# Shaping a Minibinder Against a Bacterial Rieske Protein

The target is a bacterial Rieske (2Fe-2S) protein.

Target sequence: MELTTVGTYRRPLSGSLERLLENALDWEHLPWLHSATFSSVDCWDAGKWGWRATVGSVAAGSDIALELLIDVDRASWVSRTLDGVGAGTEIWSRAISTGPRSCEVSVEFRAPDVQPETADRLGSAYARLYQRLYDEDESMMVGRQRALDDRGFASVRVVDIDGERHAFKARCPHLLGPLDDAPVVDGVIQCPWHGYRFDVRTGHNLDGNSCRLTRVPVPSPIT

Starting minibinder sequence: SIASLLRRILKILSDILGNPDLEKFVVFDDDKDKVSLDESVDDYDDDTAYKLKAILKAFGNYVKNSGVDFDDDFDDDEVEQIADDIAISII

This is the structural model for those sequences.
Amino acid sequence: MELTTVGTYRRPLSGSLERLLENALDWEHLPWLHSATFSSVDCWDAGKWGWRATVGSVAAGSDIALELLIDVDRASWVSRTLDGVGAGTEIWSRAISTGPRSCEVSVEFRAPDVQPETADRLGSAYARLYQRLYDEDESMMVGRQRALDDRGFASVRVVDIDGERHAFKARCPHLLGPLDDAPVVDGVIQCPWHGYRFDVRTGHNLDGNSCRLTRVPVPSPIT
Amino acid sequence: SIASLLRRILKILSDILGNPDLEKFVVFDDDKDKVSLDESVDDYDDDTAYKLKAILKAFGNYVKNSGVDFDDDFDDDEVEQIADDIAISII
């Protein structure tokens, strides 16, 4: 099986190289931040080297196996489809820092068994997909950097649940995701970045992680 | 509508996949807002039959899973995104 380079994509990002490398290693956000593309993720191997996971493809309606291998020192990584639809596809990325809050990623799409006359059109489809994925990623990268810059300050959000008021810091304890406008349904709030759910009344994480919503006293005018 | 959305998607997919015959073998029931495969495609061309069956399966998954109201118009960027995702999912 021979791979054909079908296209490339170059993207300046309003996030540091560190945030971009952090994003590449973050398999957990795939079905949350990229919910139009991925329906699920089940990671079965991960480390400083990268990760391997089974992901649900929204378009295909089936699972695919993905591998990401990263060389942090060279700021380069490759995503390989190991099994399922598109098996054999490689997507190669390299990044450079362009400032303390900016970087640029260059992407090359290599697909198996592509006819030369359709390669450019398929490459354009991949580039548009990657523009969408990086738009979604950039939003998180910018938000996470702003939360880190605030040095632990977080606004307090107050909600009413069944006539009782509850207050909490409006930052997800996992990676500082924004809870200011996150929906509260049946006393449960869900972070938009990784989908972690918290019981607002108790602060408990409902998805098996030990991190807790930071509850605070409700402001009261009692004298 | 579902039929209107698929017509737009098939035009883009015909270009992406280099196959101008895709739409010829789709039956559009505009009154019932349904689409189906013209089974004569099996006798026409094996590659067209394979791709069209895969396209219709992927489109059906999109309709089932999206939860969106298909009475509203989709803008061109939304249609292109769906077509791109389908193209990538069948190669």
């Amino acid at each position: 099986m021979e791979l054909t380079t079908v296209g490339t994509y170059r993207r300046p990002l309003s996030g540091s190289l560190e945030r971009l490398l952090e994003n590449a290693l973050d398999w957990e956000h795939l079905p949350w931040l990229h919910s139009a593309t991925f329906s699920s993720v089940d990671c079965w191997d991960a480390g400083k080297w990268g990760w391997r996971a089974t992901v649900g493809s929204v378009a295909a309606g089936s699972d695919i196996a993905l591998e990401l291998l990263i060389d942090v020192d060279r700021a380069s990584w490759v995503s390989r489809t190991l099994d399922g639809v598109g098996a054999g596809t490689e997507i190669w990325s390299r990044a450079i820092s362009t400032g303390p809050r900016s970087c640029e990623v260059s992407v090359e799409f290599r697909a198996p068994d592509v006819q030369p006359e359709t390669a450019d059109r398929l490459g354009s489809a991949y580039a548009r997909l990657y523009q969408r994925l990086y738009d979604e990623d950039e939003s998180m990268m910018v938000g996470r950097q702003r939360a880190l810059d605030d040095r632990g300050f977080a606004s307090v959000r107050v909600v009413d649940i069944d006539g009782e008021r509850h207050a909490f810091k409006a930052r997800c304890p996992h990676l500082l995701g924004p809870l200011d406008d996150a929906p509260v349904v049946d006393g449960v709030i869900q972070c938009p970045w990784h989908g972690y759910r918290f019981d607002v009344r108790t602060g408990h994480n409902l998805d098996g992680n030990s991190c807790r919503l930071t509850r605070v006293p409700v402001p009261s005018p009692i004298t | 509508s579902i039929a209107s959305l698929l017509r737009r998607i098939l035009k883009i997919l015909s270009d992406i996949l280099g196959n101008p015959d895709l739409e010829k073998f789709v039956v559009f029931d505009d009154d019932k807002d349904k689409v189906s495969l013209d089974e004569s495609v099996d006798d026409y061309d094996d590659d067209t039959a394979y791709k069209l069956k895969a396209i219709l399966k992927a489109f059906g998954n999109y309709v089932k899973n999206s939860g969106v109201d298909f009475d509203d118009d989709f803008d061109d960027d939304e249609v292109e995104q769906i077509a791109d995702d389908i193209a990538i999912s069948i190669i």

Every structure and binding outcome here comes from prediction rather than measurement.

## The binder's first and fifth helices

Against the target, the I16L, A58I, D84E mutant is predicted to perform far worse than the starting design, which serves as the baseline. In that design, binder Ile16 rests against target Arg121, binder Ala58 grazes target Ala59, and binder Asp84 lies against target Ala125 while forming a salt bridge with Arg128. The mutant cannot be placed reliably on the target, so its contacts cannot explain the loss.

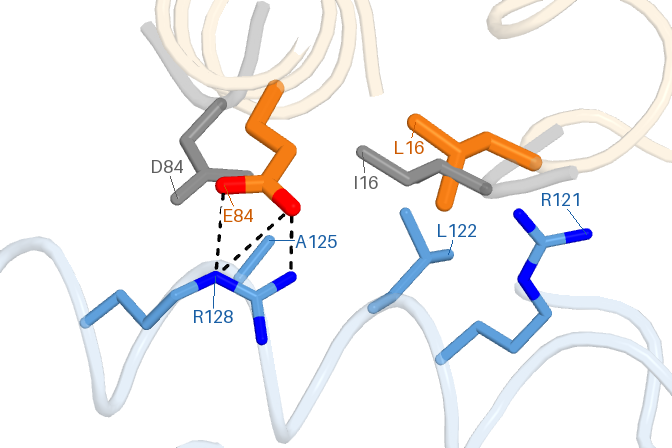
Replacements I16L and D84E, with old side chains in gray, new ones in orange, and target Arg121, Leu122, Ala125 and Arg128 in blue. In every panel, a dashed line is a polar contact in that particular model; the discussion ignores those that don't recur across predictions.

Per the model, combining Q81N, D84N and I86F probably lowers affinity relative to the baseline. Binder Asn84 still meets target Ala125 but lacks the charge for a salt bridge with Arg128. Binder Asn81, shorter than glutamine, only brushes target Arg132, and binder position 86 stays marginal to target Ala59. Weaker engagement of the arginines is a plausible cause.

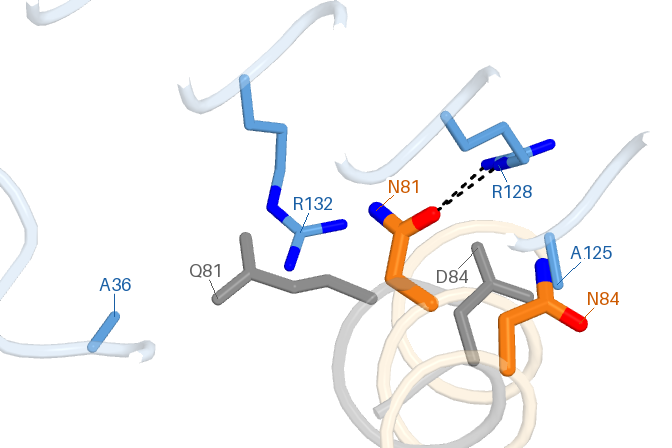
D84N and Q81N with target Ala36, Ala125, Arg128 and Arg132.

I16L and I90L, when placed in the baseline, shift predicted binding unfavorably. The original isoleucines contact target Arg121 and, faintly, Val85, respectively. Leucine has the same size but branches differently, so shape may matter, although the mutant's placement is too uncertain to show how.

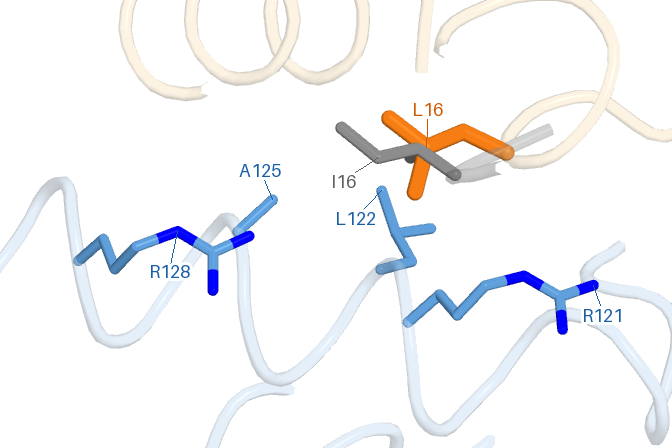
I16L with target Arg121, Leu122, Ala125 and Arg128.

Taken together, I16D, G18S and E80Y appear to disfavor modelled binding strongly. Binder Ile16 becomes charged, loop residue Gly18 near target Thr118 loses flexibility, and binder Glu80 gives up the carboxylate that pairs with target Arg128. Aspartate might seem a natural partner for target Arg121, but no dependable complex emerges to support that pairing.

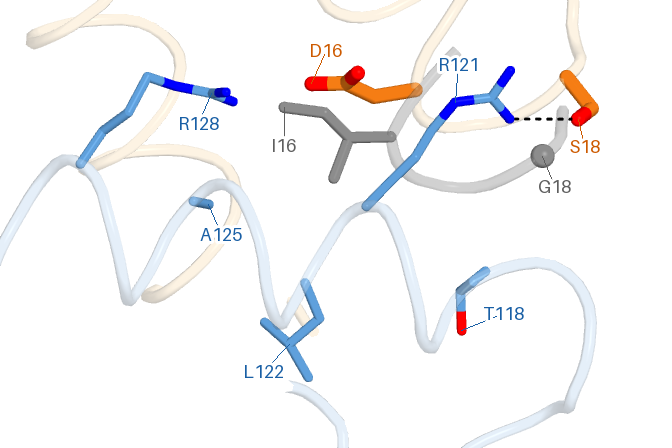
I16D and G18S with target Thr118, Arg121 and Leu122.

Seemingly, the predicted affinity of the D15N, L17F, I90V mutant is lower than that of the baseline. Binder Asp15 forms a salt bridge with target Arg121, which neutral asparagine cannot reproduce. Binder Leu17 and Ile90 only skim target Thr118 and Val85, respectively. The lost charge is a reasonable suspect, but there is no trustworthy bound arrangement in which to check it.

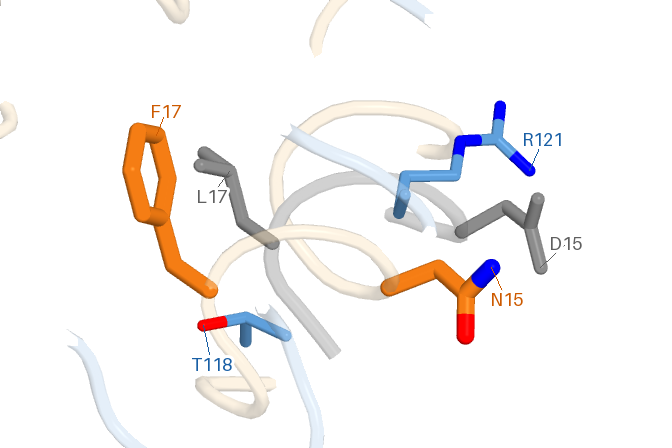
D15N and L17F with target Thr118 and Arg121.

Against the target, the I16K, E80Q mutant is computed to perform far worse than the baseline. Lysine brings positive charge to a position beside target Arg121, while glutamine removes a negative charge beside target Arg128. Poorer charge complementarity could contribute, but the binding geometry is unresolved, and mutants with neutral or acidic replacements of binder Ile16 also lose ground.

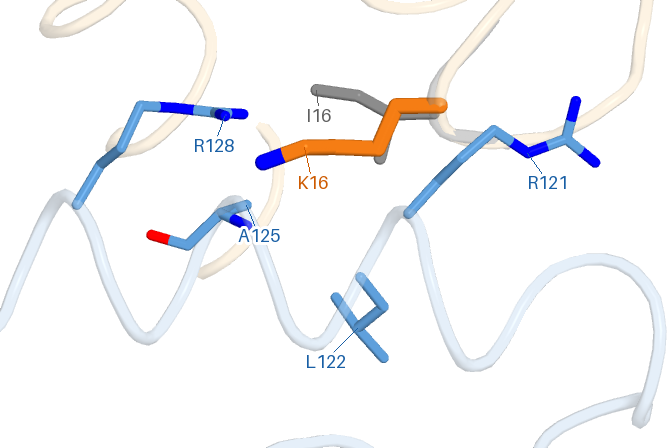
I16K, laid onto the earlier design's pose, with target Arg121, Leu122, Ala125 and Arg128.

## The target's Ala59 loop and helical face

Per the model, N61L with I86F probably lowers affinity for the target. Binder Asn61 hydrogen bonds to the backbone of target Ala60, whereas leucine, which has no polar side-chain group, simply leans against target Gly61. Binder Phe86 loses the isoleucine's slight contact with target Ala59. Exposed loop backbone may prefer a polar partner, though the two replacements are not separated.

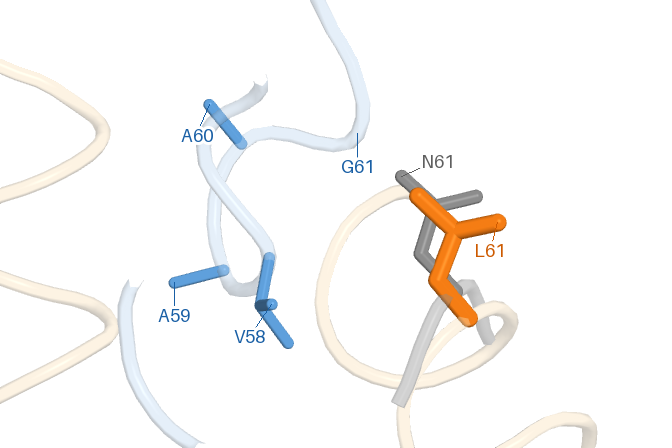
N61L with target Val58, Ala59, Ala60 and Gly61.

I16G, Q81Y and I88F, when placed in the baseline, shift predicted binding sharply for the worse. Binder Ile88 nestles among target Ala125, Tyr126 and Leu129, where a rigid ring may fit poorly. The mutant also removes the side chain resting on target Arg121 from binder position 16 and enlarges the one meeting target Arg132. Without a credible docked structure, the cause stays open.

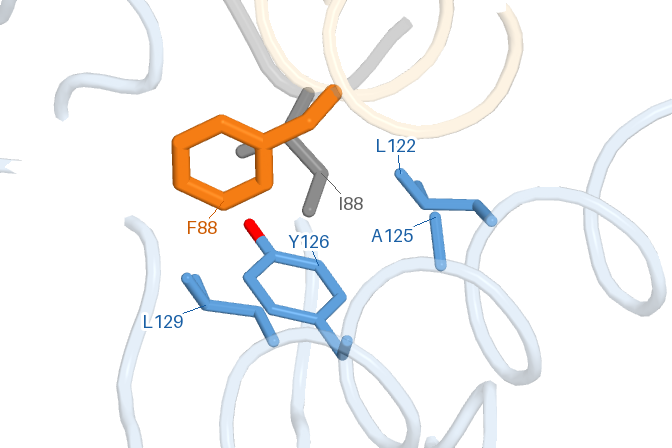
I88F with target Leu122, Ala125, Tyr126 and Leu129.

Taken as a set, S66M, Q81F and S89M appear to favor predicted binding, and this mutant becomes the baseline. Binder Phe81 keeps the glutamine's contact with target Arg132 and adds Ala36 and Leu129. Binder Met89 retains target Ala59 and Ala60 and reaches Val85, while binder Met66 makes no lasting contact.

Elsewhere, binder Ala58 and Tyr62 settle against target Ala59 and Val58, respectively, and binder Asn61 hydrogen bonds to the target's Ala59 backbone. Broader nonpolar coverage may outweigh the loss of the salt bridge between binder Asp85 and target Arg132.

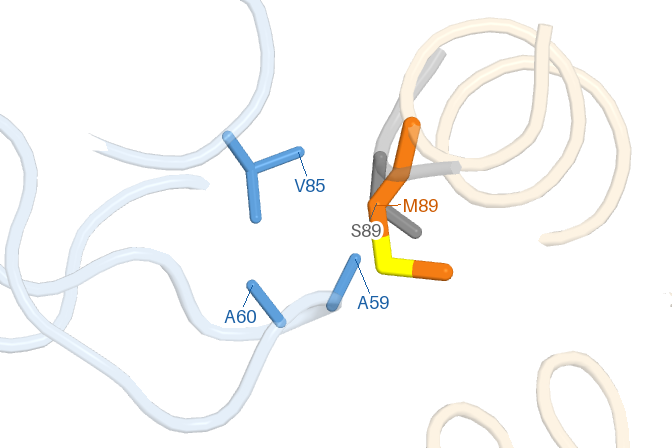
S89M with target Ala59, Ala60 and Val85.

The I9V, E80Q, I91V mutant seemingly has far higher predicted affinity than this baseline, and all three replacements are carried forward. Binder Val9 lies off the interface, and Val91 preserves the contact with target Leu122. Binder Gln80 stays against target Arg128 without the salt bridge, and binder Ile16 gains a backbone hydrogen bond with target Arg121.

These modest changes do not explain so large a gain. E80Q also occurs in the poorly performing I16K mutant, which shows why a replacement cannot be judged from one combination.

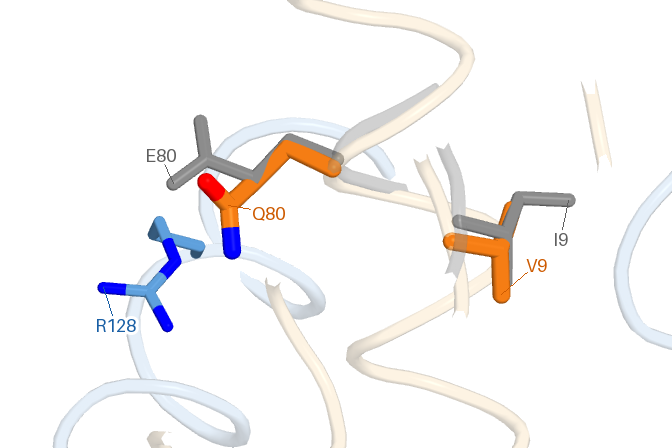
E80Q and I9V with target Arg128.

## Around target Ala36, Leu129 and Arg132

Against the target, the Y62L, F81T, M89Y mutant is predicted to perform about on par with the baseline, which is retained. Binder Leu62 keeps target Ala59 but loses Val58, and binder Tyr89 covers the same residues as methionine. Binder Thr81 holds only target Arg132, giving up Ala36, Thr37 and Leu129, and the backbone hydrogen bond of binder Ile16 disappears. The salt bridge between binder Asp85 and target Arg132 returns, perhaps offsetting these losses.

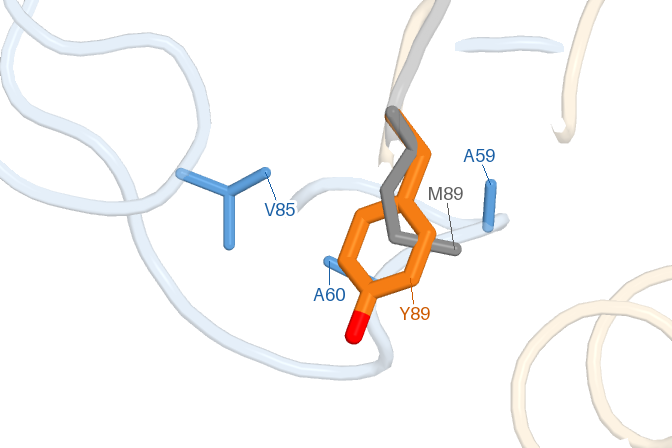
M89Y with target Ala59, Ala60 and Val85.

Per the model, K57Q with F81Q probably reduces affinity. Binder position 57 loses only a glancing contact with target Ala60. Binder Gln81, like threonine, retains just target Arg132, but this time no salt bridge returns. The uncompensated loss of the ring's nonpolar contacts is the likelier explanation.

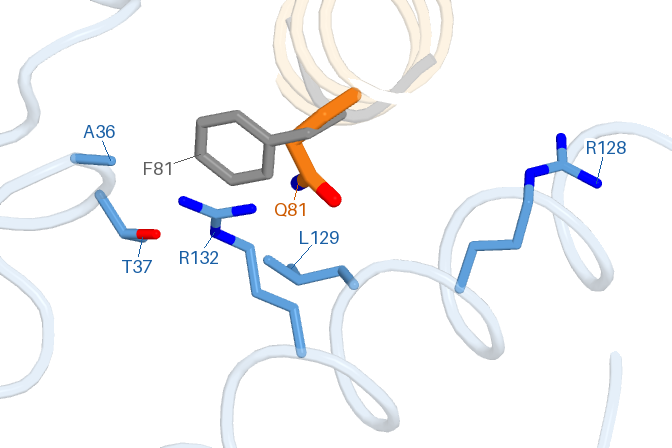
F81Q with target Ala36, Thr37, Leu129 and Arg132.

G18E, F81W and D84Y, when placed in the baseline, produce a large unfavorable shift in computed binding. Binder Glu18 gains a salt bridge with target Arg121, but binder Trp81 contacts only target Arg132. Binder Tyr84 adds target Ser124 while forfeiting the salt bridge with Arg128, and binder Asp15 loses a backbone hydrogen bond with target Arg121. The new contacts apparently cannot make up for those displaced.

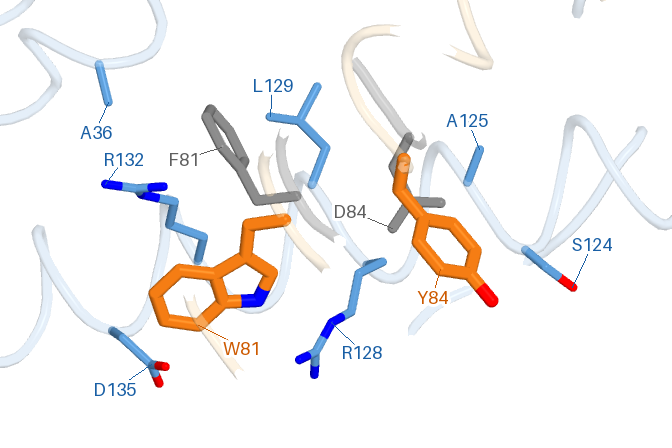
F81W and D84Y with target Ala36, Ser124, Ala125, Arg128, Leu129 and Arg132.

Taken as a pair, F28Y and D85L appear to favor modelled binding, and both enter the baseline. Binder position 28, on a strand, has no persistent target contact with either ring. Binder Asp85 only fringes target Ala36, Thr37, Ala59 and Leu129, whereas leucine sits firmly against Ala59. Binder Asn61 also gains a hydrogen bond to the target's Ala60 backbone and contact with Gly61, although binder Tyr62 leaves target Ala59. Leucine plausibly suits these largely nonpolar surroundings better than a carboxylate, but binder Tyr28 could help indirectly.

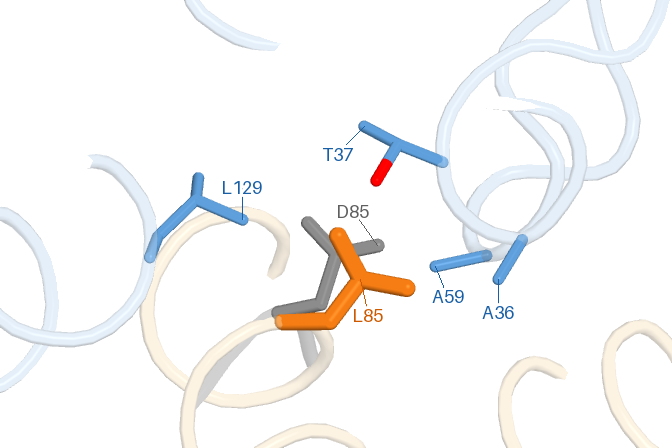
D85L with target Ala36, Thr37, Ala59 and Leu129.

Seemingly, the expected affinity of the F81W, I88Q mutant is far lower than that of the baseline. Binder Trp81 meets target Ala36, Leu129 and Arg132, just as phenylalanine does. Binder Gln88 loses target Ala125 and sets a polar amide against Tyr126 and Leu129, while the hydrogen bond from binder Asn65 moves from the backbone of target Ser35 to that of Val58. Burying the amide may be costly, as may accommodating the larger ring.

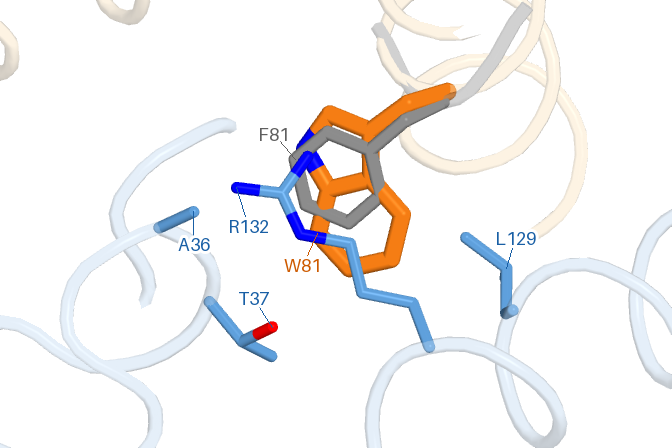
F81W with target Ala36, Thr37, Leu129 and Arg132.

Against the target, the E78T, F81W, A87H mutant is predicted to perform far worse than the baseline. Binder Thr78 loses the glutamate's salt bridge with target Arg132. Binder His87 reaches target Arg121 and Leu122, where alanine only brushes the latter, and binder Val91 loses its hold on target Leu122. Binder Trp81 again keeps the ring's partners, yet every mutant carrying it fares much worse. That casts suspicion on tryptophan without isolating its effect.

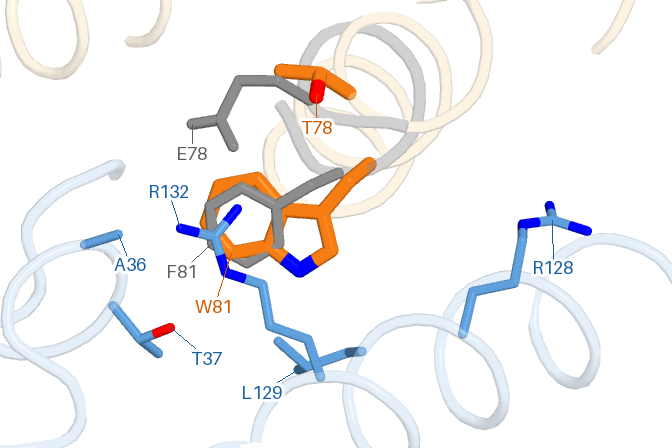
F81W and E78T with target Ala36, Thr37, Arg128, Leu129 and Arg132.

## The interface as a whole

The best design carries I9V, F28Y, S66M, E80Q, Q81F, D85L, S89M and I91V. It is predicted to bind far better than the starting design, through a confidently modelled interface.

Final minibinder sequence: SIASLLRRVLKILSDILGNPDLEKFVVYDDDKDKVSLDESVDDYDDDTAYKLKAILKAFGNYVKNMGVDFDDDFDDDEVQFIADLIAIMIV

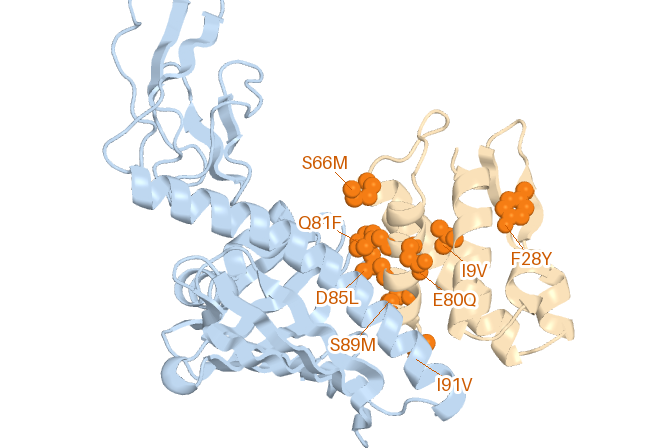
The final complex, with the target in pale blue, the binder in pale orange, and side chains that differ from the start as orange spheres.

The predictions favor a nonpolar strip along the binder's fifth helix and tail. Binder Phe81 spans target Ala36, Leu129 and Arg132, and binder Ile88 fits against target Ala125, Tyr126 and Leu129. Binder Leu85 and Met89 cover target Ala59, with the methionine extending to Val85, and binder Val91 meets target Leu122.

Around this strip, they favor well-placed polar groups. Acidic side chains at binder positions 78 and 84 pair with target Arg132 and Arg128, respectively, while neutral glutamine suffices at binder position 80. The amides of binder Asn61 and Asn65 hydrogen bond to the target's loop backbones, and binder Asp15 and Ile16 hold target Arg121 through backbone hydrogen bonds.

Because every replacement is tested alongside others, the cautions are inferences. The predictions weigh against replacing binder Ile16, removing the charge at binder position 15, 78 or 84, making position 61 nonpolar, putting a polar or aromatic side chain at position 88, and enlarging Phe81 to tryptophan.